Scientist: What is the target, and where does the binder sit?

Colleague: It is baculoviral IAP repeat-containing protein 5 from Hymenolepididae. The site is largely helical and rich in nonpolar side chains. Every structure and binding verdict here is computed, not measured.

Scientist: The target sequence is: MCKKTFATNIDMSMFLDDPSTLVPGRLATFANWPYTGSMDICIPKNLAEAGFIYRPDLSNDATQCFVCHKIFSDWDPRDNPMEKHREMSPDCAYIALAKDHGTYERAPRVAVIEAECARFHAKFMHRFLTDLEGPKRASYESQLKRLEEALAIFIKENDVTLPLAVVKRTRAAAAKKRTLR

The starting three-helix minibinder is: DMLSLVKYSVSKNLNEKEIKKEFRKFVERELKKRGIKLSKEEKDFIVDEFFPAVLLLVLLYKQAQ

Folding the sequences together gives this model.
């Protein structure tokens, strides 16, 4: 089954392969953000630190938390992003972490893992289950294929220190396109 | 929720097979909440494809204690 000993220390950076999990990755999304005045508080640096990515596809000032996925828009330039996030989404796991630590980069590993559990629940399980609610499941297999590919990349970047059952199933799924024994 | 599953798995020192069983229960509860009905094969596919991430979270949490 899986490798229970984990002979190498698991590096949290491999677990956080989504650029939005770190402040620089979130900050990079804020090209053309509308509030750039010298007295403005609702600025890309503060938004990124508060857990937001920019969503200009939704509106000119739409933002979304990478953990709770709540969309915030209609910002005032003087809004404090962290304070508004806490006020409007008090149960967000990023907010719980940020209260004591500020950001993932500054938090102890256990706190990051707790927030990642909440992100996993919201991003993968909830969104996946929501996609299956419709009367048609035409995209079901394509969505699972995309998820399988993402997990395989994560496992490869994790230098095969993951449990053996995980590695074998991922390699077996990838190898069904070719004969691997 | 997922964190509760992870904490339970660590606190009870569950092995990989036992963790997978708990994750299957979690998936079935989430499907029931949403009124989604899947075949056994579809549920098995979901569990098998998502379980590596769940196991990783459990092992990372255990290591960080």
């Amino acid at each position: 089954m899986c490798k229970k000993t984990f002979a190498t220390n698991i590096d949290m950076s491999m677990f956080l392969d989504d650029p939005s999990t770190l402040v620089p990755g979130r900050l990079a999304t804020f090209a053309n953000w509308p509030y750039t005045g010298s007295m403005d508080i609702c600025i890309p640096k503060n938004l990124a630190e508060a857990g937001f990515i920019y969503r200009p596809d939704l509106s000119n000032d739409a933002t979304q938390c990478f953990v709770c996925h709540k969309i915030f828009s209609d910002w005032d330039p003087r809004d404090n992003p962290m304070e508004k996030h806490r006020e409007m989404s008090p149960d967000c796991a990023y907010i719980a972490l940020a209260k004591d630590h500020g950001t993932y980069e500054r938090a102890p590993r256990v706190a990051v893992i707790e927030a990642e559990c909440a992100r996993f629940h919201a991003k993968f399980m909830h969104r996946f289950l929501t996609d299956l609610e419709g009367p048609k499941r035409a995209s079901y297999e394509s969505q699972l294929k995309r998820l399988e590919e993402a997990l395989a990349i994560f496992i490869k970047e994790n230098d095969v220190t993951l449990p053996l059952a995980v590695v074998k199933r991922t390699r077996a799924a990838a190898a069904k396109k070719r004969t691997l024994r | 929720d997922m964190l509760s599953l992870v904490k339970y798995s660590v606190s009870k020192n569950l092995n990989e097979k036992e963790i997978k069983k708990e994750f299957r229960k979690f998936v079935e509860r989430e499907l029931k909440k949403r009124g989604i009905k899947l075949s056994k094969e579809e549920k098995d596919f979901i569990v098998d494809e998502f379980f590596p991430a769940v196991l990783l979270l459990v092992l990372l949490y255990k290591q960080a204690q």

Each variant is compared with the parent, the best design so far. Substitutions are in the binder, and the residues they touch are the target's.

Take glutamate 16 to lysine and leucine 38 to glutamine. The originals graze Pro163 and Ala165, and Leu132, respectively. Is binding better or worse?

Colleague: Neither; predicted binding is about equal, so the parent stays. The lysine finds no steady partner and the glutamine still grazes Leu132, suggesting both positions are peripheral.

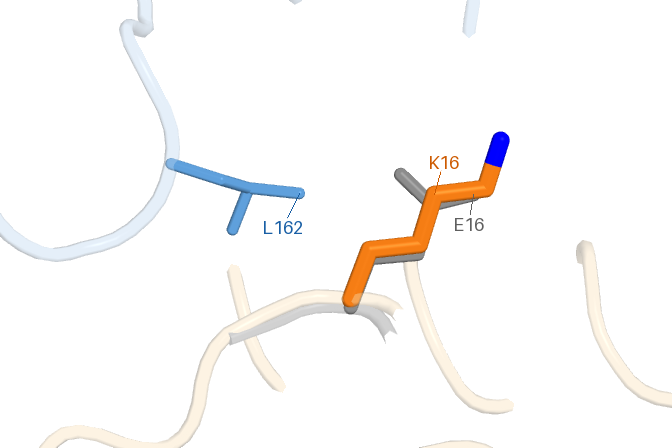
Glutamate 16 to lysine near target Leu162, with the old side chain gray, the new orange and the target blue. The close-ups each come from a single predicted structure, whose polar contacts are dashed; the description keeps to bonds found in a majority of the models.

Scientist: Would phenylalanine 23 to proline, lysine 37 to leucine and leucine 56 to aspartate outcompete the parent? Only position 56 has steady partners, Phe15 and Phe154.

Colleague: No, it is predicted to lose, with no reliable pose. A charge against aromatic rings and a proline inside helix 2 could each hurt.

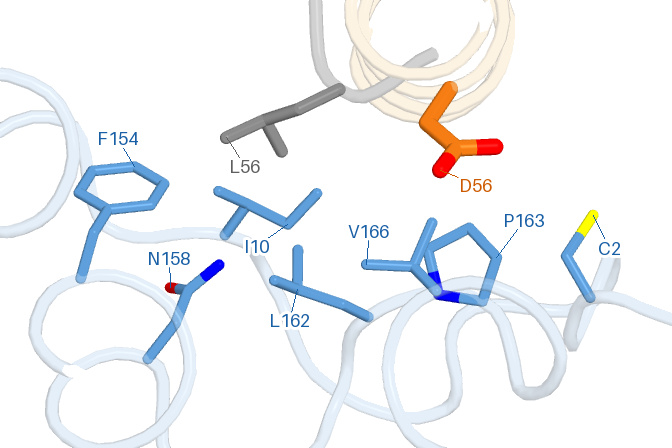
Leucine 56 to aspartate near target Phe154 and Leu162.

Scientist: Is binding worse or better with lysine 37 to tryptophan, leucine 57 to lysine and leucine 59 to methionine? Position 57 alone engages the target, at Phe15, Glu116, Cys117 and Phe120.

Colleague: Worse, as modelled, and the placement is uncertain. Lysine may suit that mostly nonpolar patch poorly.

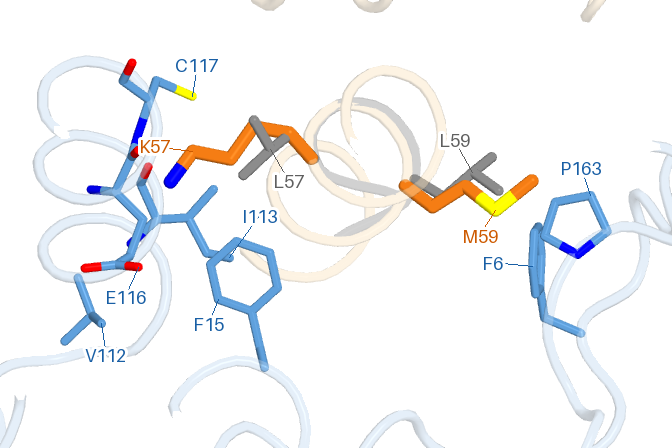
Leucine 57 to lysine and leucine 59 to methionine, with target Phe15, Glu116 and Cys117.

Scientist: Do leucine 3 to lysine, valine 6 to phenylalanine, glutamate 49 to histidine and leucine 59 to proline improve binding? The first two touch Cys117, and position 3 also Glu114; the others lack steady partners.

Colleague: No, predicted binding declines. Without a dependable pose the cause is unclear, though proline could disrupt helix 3.

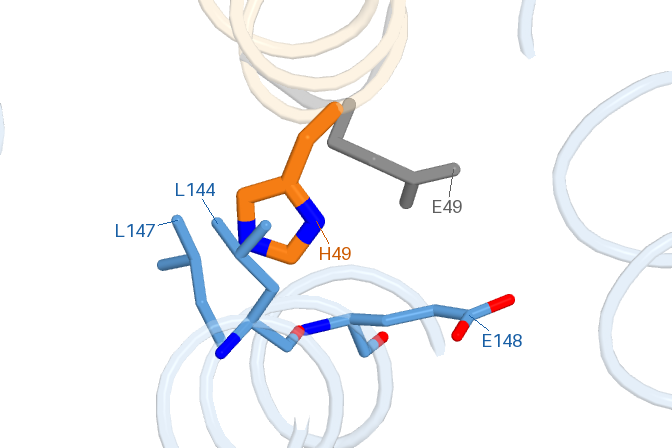
Glutamate 49 to histidine near target Leu144, Leu147 and Glu148.

Scientist: What is the effect of isoleucine 36 to tryptophan, phenylalanine 50 to valine and leucine 55 to valine? The isoleucine meets Leu129 and Leu132, the phenylalanine nestles among Phe120, Phe124 and Phe128, and the leucine brushes Val166.

Colleague: Negative for predicted affinity, with no clear pose. Valine is plausibly too small to fill that aromatic cluster.

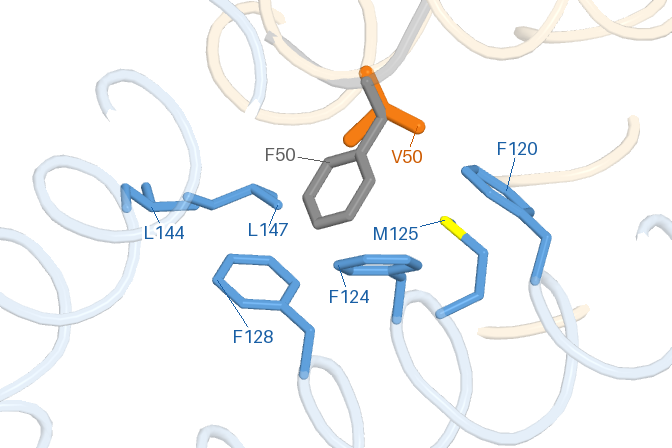
Phenylalanine 50 to valine among target Phe120, Phe124 and Phe128.

Scientist: Is binding preserved with lysine 37 to histidine, glutamate 42 to glutamine, glutamate 49 to isoleucine and leucine 60 to lysine? Only position 60 makes steady contact, with Phe15 and Ile113.

Colleague: Preserved and greatly improved, the prediction says, so this becomes the parent. The binder shifts, the isoleucine brushes Leu147, and the new lysine keeps Ile113. Shedding two negative charges from helix 3 may suit this greasy surface, but no substitution is tested alone.

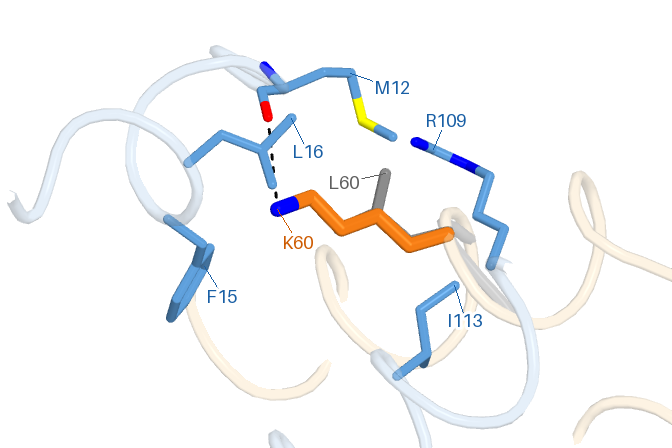
Leucine 60 to lysine near target Phe15, Leu16 and Ile113.

Scientist: Tell me whether leucine 38 to isoleucine and phenylalanine 45 to leucine leave binding better or worse. Neither currently has a steady partner.

Colleague: Better by prediction, and both carry forward. In a shifted pose, the isoleucine grazes Leu132 and the leucine lies against Lys136 and Arg137. Contacts also form elsewhere with Leu151, Leu162 and Pro163, so the gain may come from reseating the binder.

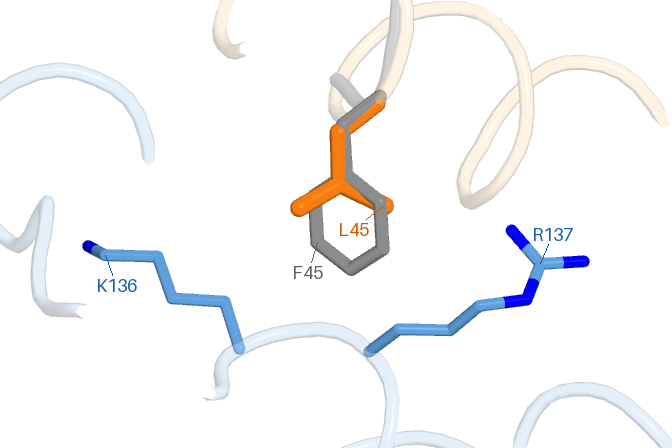
Phenylalanine 45 to leucine beside target Lys136 and Arg137.

Scientist: Would lysine 7 to glutamate, glutamate 16 to glutamine, leucine 31 to valine and alanine 64 to tryptophan beat the parent? The first two skim Glu114 and Leu162 respectively, the third lacks steady contact, and the alanine meets Arg109 and Val110.

Colleague: No, it is expected to lose heavily, with no settled pose. Tryptophan might crowd the interface, and glutamate might repel Glu114.

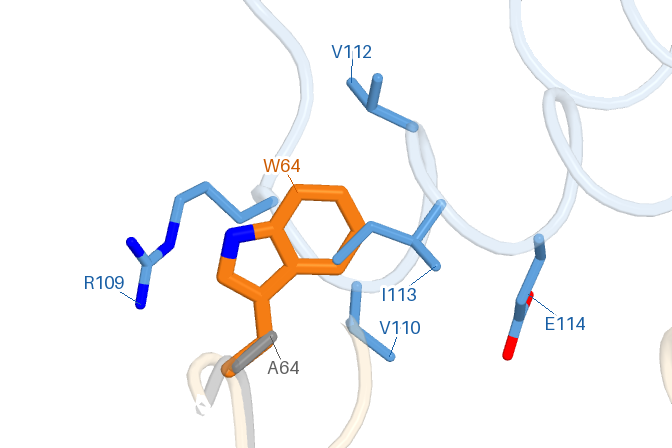
Alanine 64 to tryptophan near target Arg109 and Val110.

Scientist: Is binding worse or better with valine 6 to methionine, leucine 14 to glutamine, leucine 45 to glutamine and leucine 55 to isoleucine? In order, they touch Cys117; Leu162 and Pro163 lightly; Lys136 and Arg137; and Leu151 and Leu162.

Colleague: Far worse, as computed, and no trustworthy pose emerges. Several packing residues change together, so the cause stays open.

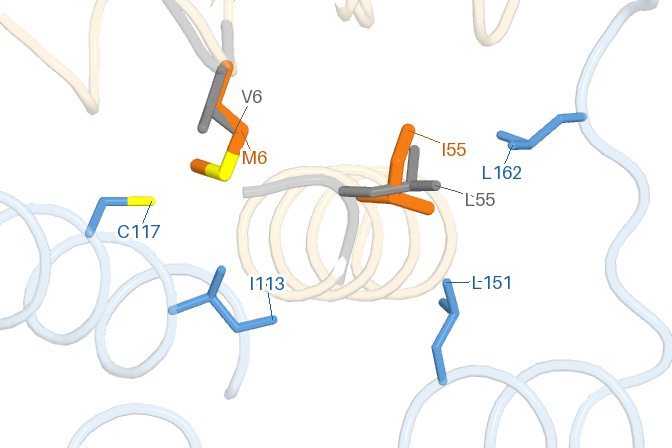
Leucine 55 to isoleucine and valine 6 to methionine, with target Cys117, Leu151 and Leu162.

Scientist: Does binding improve with phenylalanine 26 to methionine, alanine 53 to proline and leucine 56 to glycine? The phenylalanine touches His121, the alanine Phe120 and Leu147, and the leucine Leu151 and Phe154.

Colleague: Yes, predicted binding improves, making this the parent. The methionine meets Met125, the proline Met12, Phe15 and Phe120, and the glycine just reaches Leu16. Binder Glu30 gains Leu129, and binder Arg34 hydrogen-bonds to the Met125 backbone. Proline and glycine usually destabilize helices, but here they may permit the shifted fit.

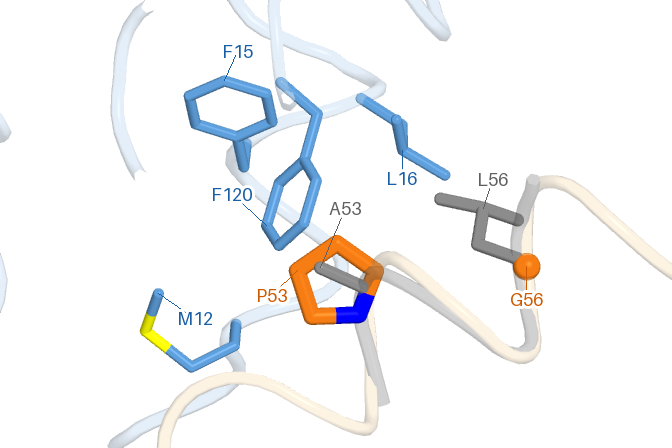
Alanine 53 to proline and leucine 56 to glycine, with target Met12, Phe15, Leu16 and Phe120.

Scientist: Is the effect of valine 6 to arginine and serine 39 to glutamate positive, negative or null? The valine rests on Cys117; the serine grazes Tyr140.

Colleague: Strongly negative for modelled affinity, with the placement unresolved. A long, charged arginine probably fits poorly against Cys117.

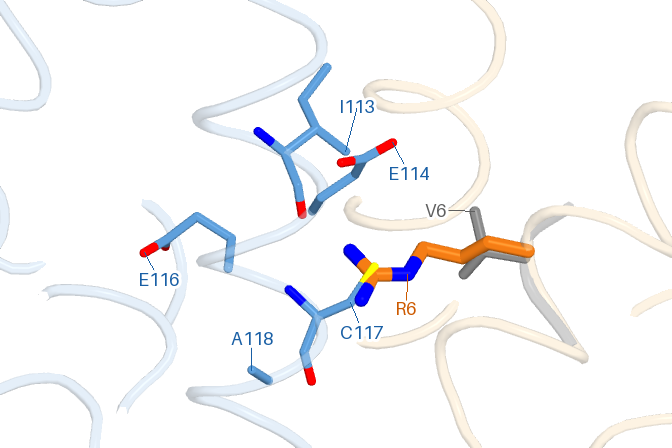
Valine 6 to arginine near target Glu114 and Cys117.

Scientist: Is binding preserved with leucine 3 to isoleucine and lysine 60 to alanine? The leucine touches Glu114 and Cys117, the lysine Leu16 and Ile113.

Colleague: No, predicted binding is reduced, despite a new salt bridge from binder Lys7 to Glu114. Isoleucine keeps both partners, but alanine keeps only Ile113, while binder Pro53 loses Met12 and binder Leu57 loses Leu16. Lysine's long carbon chain may supply useful packing.

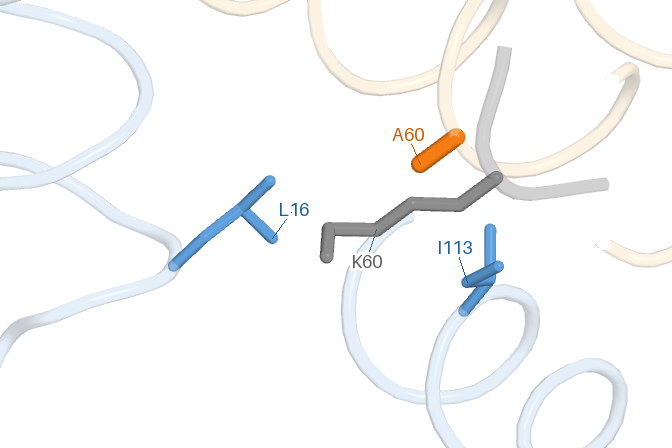
Lysine 60 to alanine beside target Leu16 and Ile113.

Scientist: Tell me how binding fares with methionine 26 to glutamine, leucine 31 to glutamate, glutamate 41 to glutamine and glycine 56 to asparagine. Position 26 meets Met125, 31 brushes Leu129 and Leu132, 41 has no steady partner, and 56 grazes Leu16.

Colleague: Far worse in the prediction, with no convincing pose. Polar groups facing nonpolar residues may give up water without compensation.

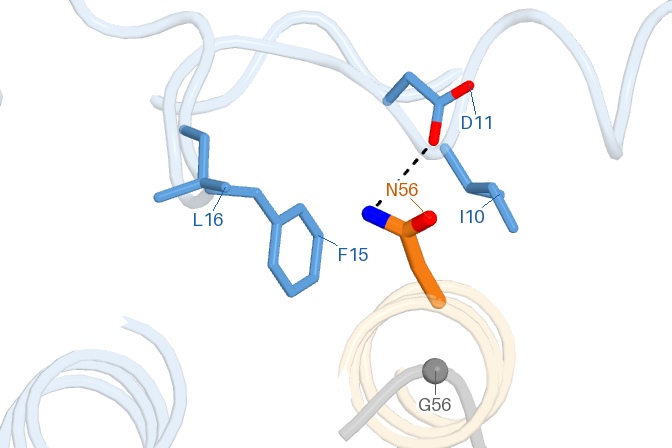
Glycine 56 to asparagine near target Phe15 and Leu16.

Scientist: Would leucine 31 to serine and isoleucine 49 to tyrosine outcompete the parent? The leucine skims Leu129 and Leu132; the isoleucine sits against Leu151.

Colleague: No, it is predicted to fall far behind. Serine makes no steady contact, and tyrosine hydrogen-bonds to the Ile10 backbone. The binder moves, and helix 2 loses contacts with Met125 and Leu129, which the new interactions apparently cannot replace.

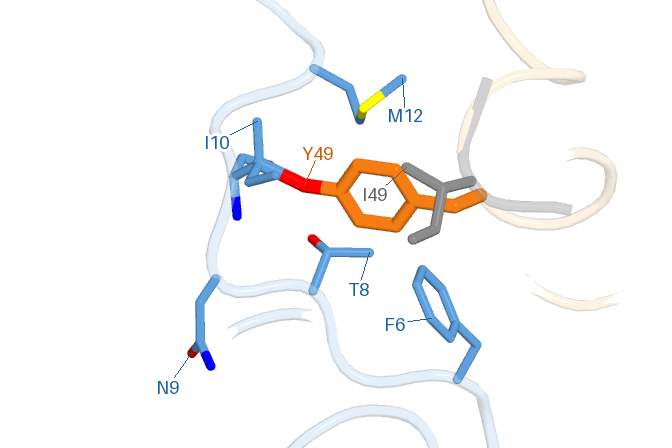
Isoleucine 49 to tyrosine near target Ile10 and Met12.

Scientist: Is binding worse or better with glutamate 30 to alanine and isoleucine 38 to glutamate? Position 30 lies against Met125 and Leu129; 38 brushes Gln143.

Colleague: Much worse, as modelled, without a reliable pose. Alanine may be too short to maintain that packing, though the added loop charge could also matter.

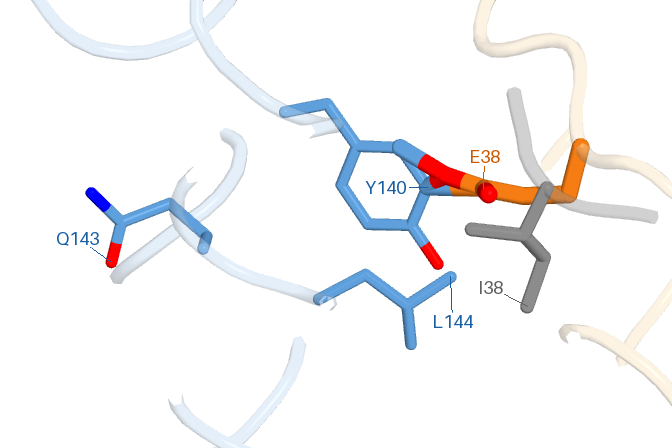
Isoleucine 38 to glutamate near target Tyr140, Gln143 and Leu144.

Scientist: Do histidine 37 to lysine, leucine 45 to phenylalanine and glycine 56 to leucine improve on the parent? The histidine grazes Gln143, the leucine meets Val166, and the glycine skims Leu16.

Colleague: No, predicted binding declines sharply. Lysine has no steady partner, phenylalanine meets Arg137, and leucine regains Leu151 and Phe154. The pose shifts and binder Glu30 and Arg34 lose Leu129, so added bulk on helix 3 may pull helix 2 out of place.

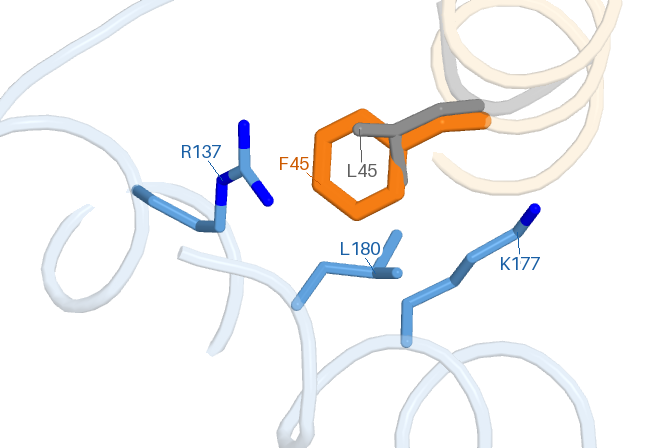
Leucine 45 to phenylalanine near target Arg137, Lys177 and Leu180.

Scientist: Which design is best overall?

Colleague: The variant that introduces binder Met26, Pro53 and Gly56, inheriting His37, Ile38, Gln42, Leu45, Ile49 and Lys60. It is predicted to bind far better than the start, with a confidently modelled interface.

Its sequence is: DMLSLVKYSVSKNLNEKEIKKEFRKMVERELKKRGIHISKEQKDLIVDIFFPPVLGLVLKYKQAQ

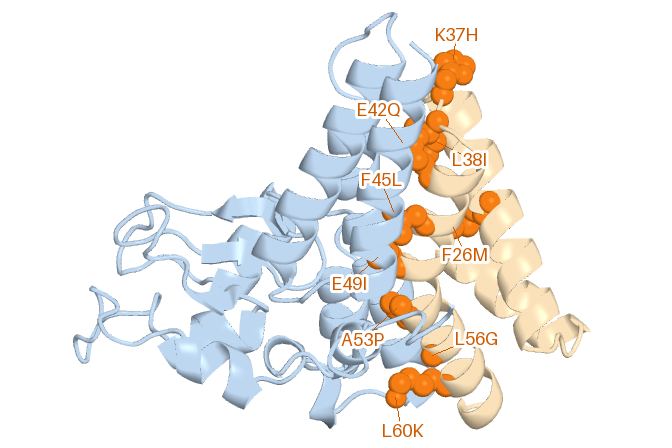
The final complex, with the target pale blue, the binder pale orange and side chains that differ from the start as orange spheres.

Scientist: What does this target want from a binder?

Colleague: The predictions favor a nonpolar core: binder Met2, Leu3, a compact Val6 and Leu57 around target Cys117, and binder Ile46 and an aromatic Phe50 against target Phe124 and Phe128. They favor binder Ile49 against target Leu151, and binder Pro53, a tiny Gly56 and a long Lys60 along target Met12, Phe15 and Leu16. On helix 2, binder Met26, Glu30 and Arg34 cover target Met125 and Leu129, with the arginine forming a salt bridge to target Glu133.

They disfavor variants with bulk at binder position 6, a small residue at 50, polar residues at 31, 56 or 57, or shifts that cost helix 2 its contacts. Since substitutions always come in groups, each single-position preference remains an inference.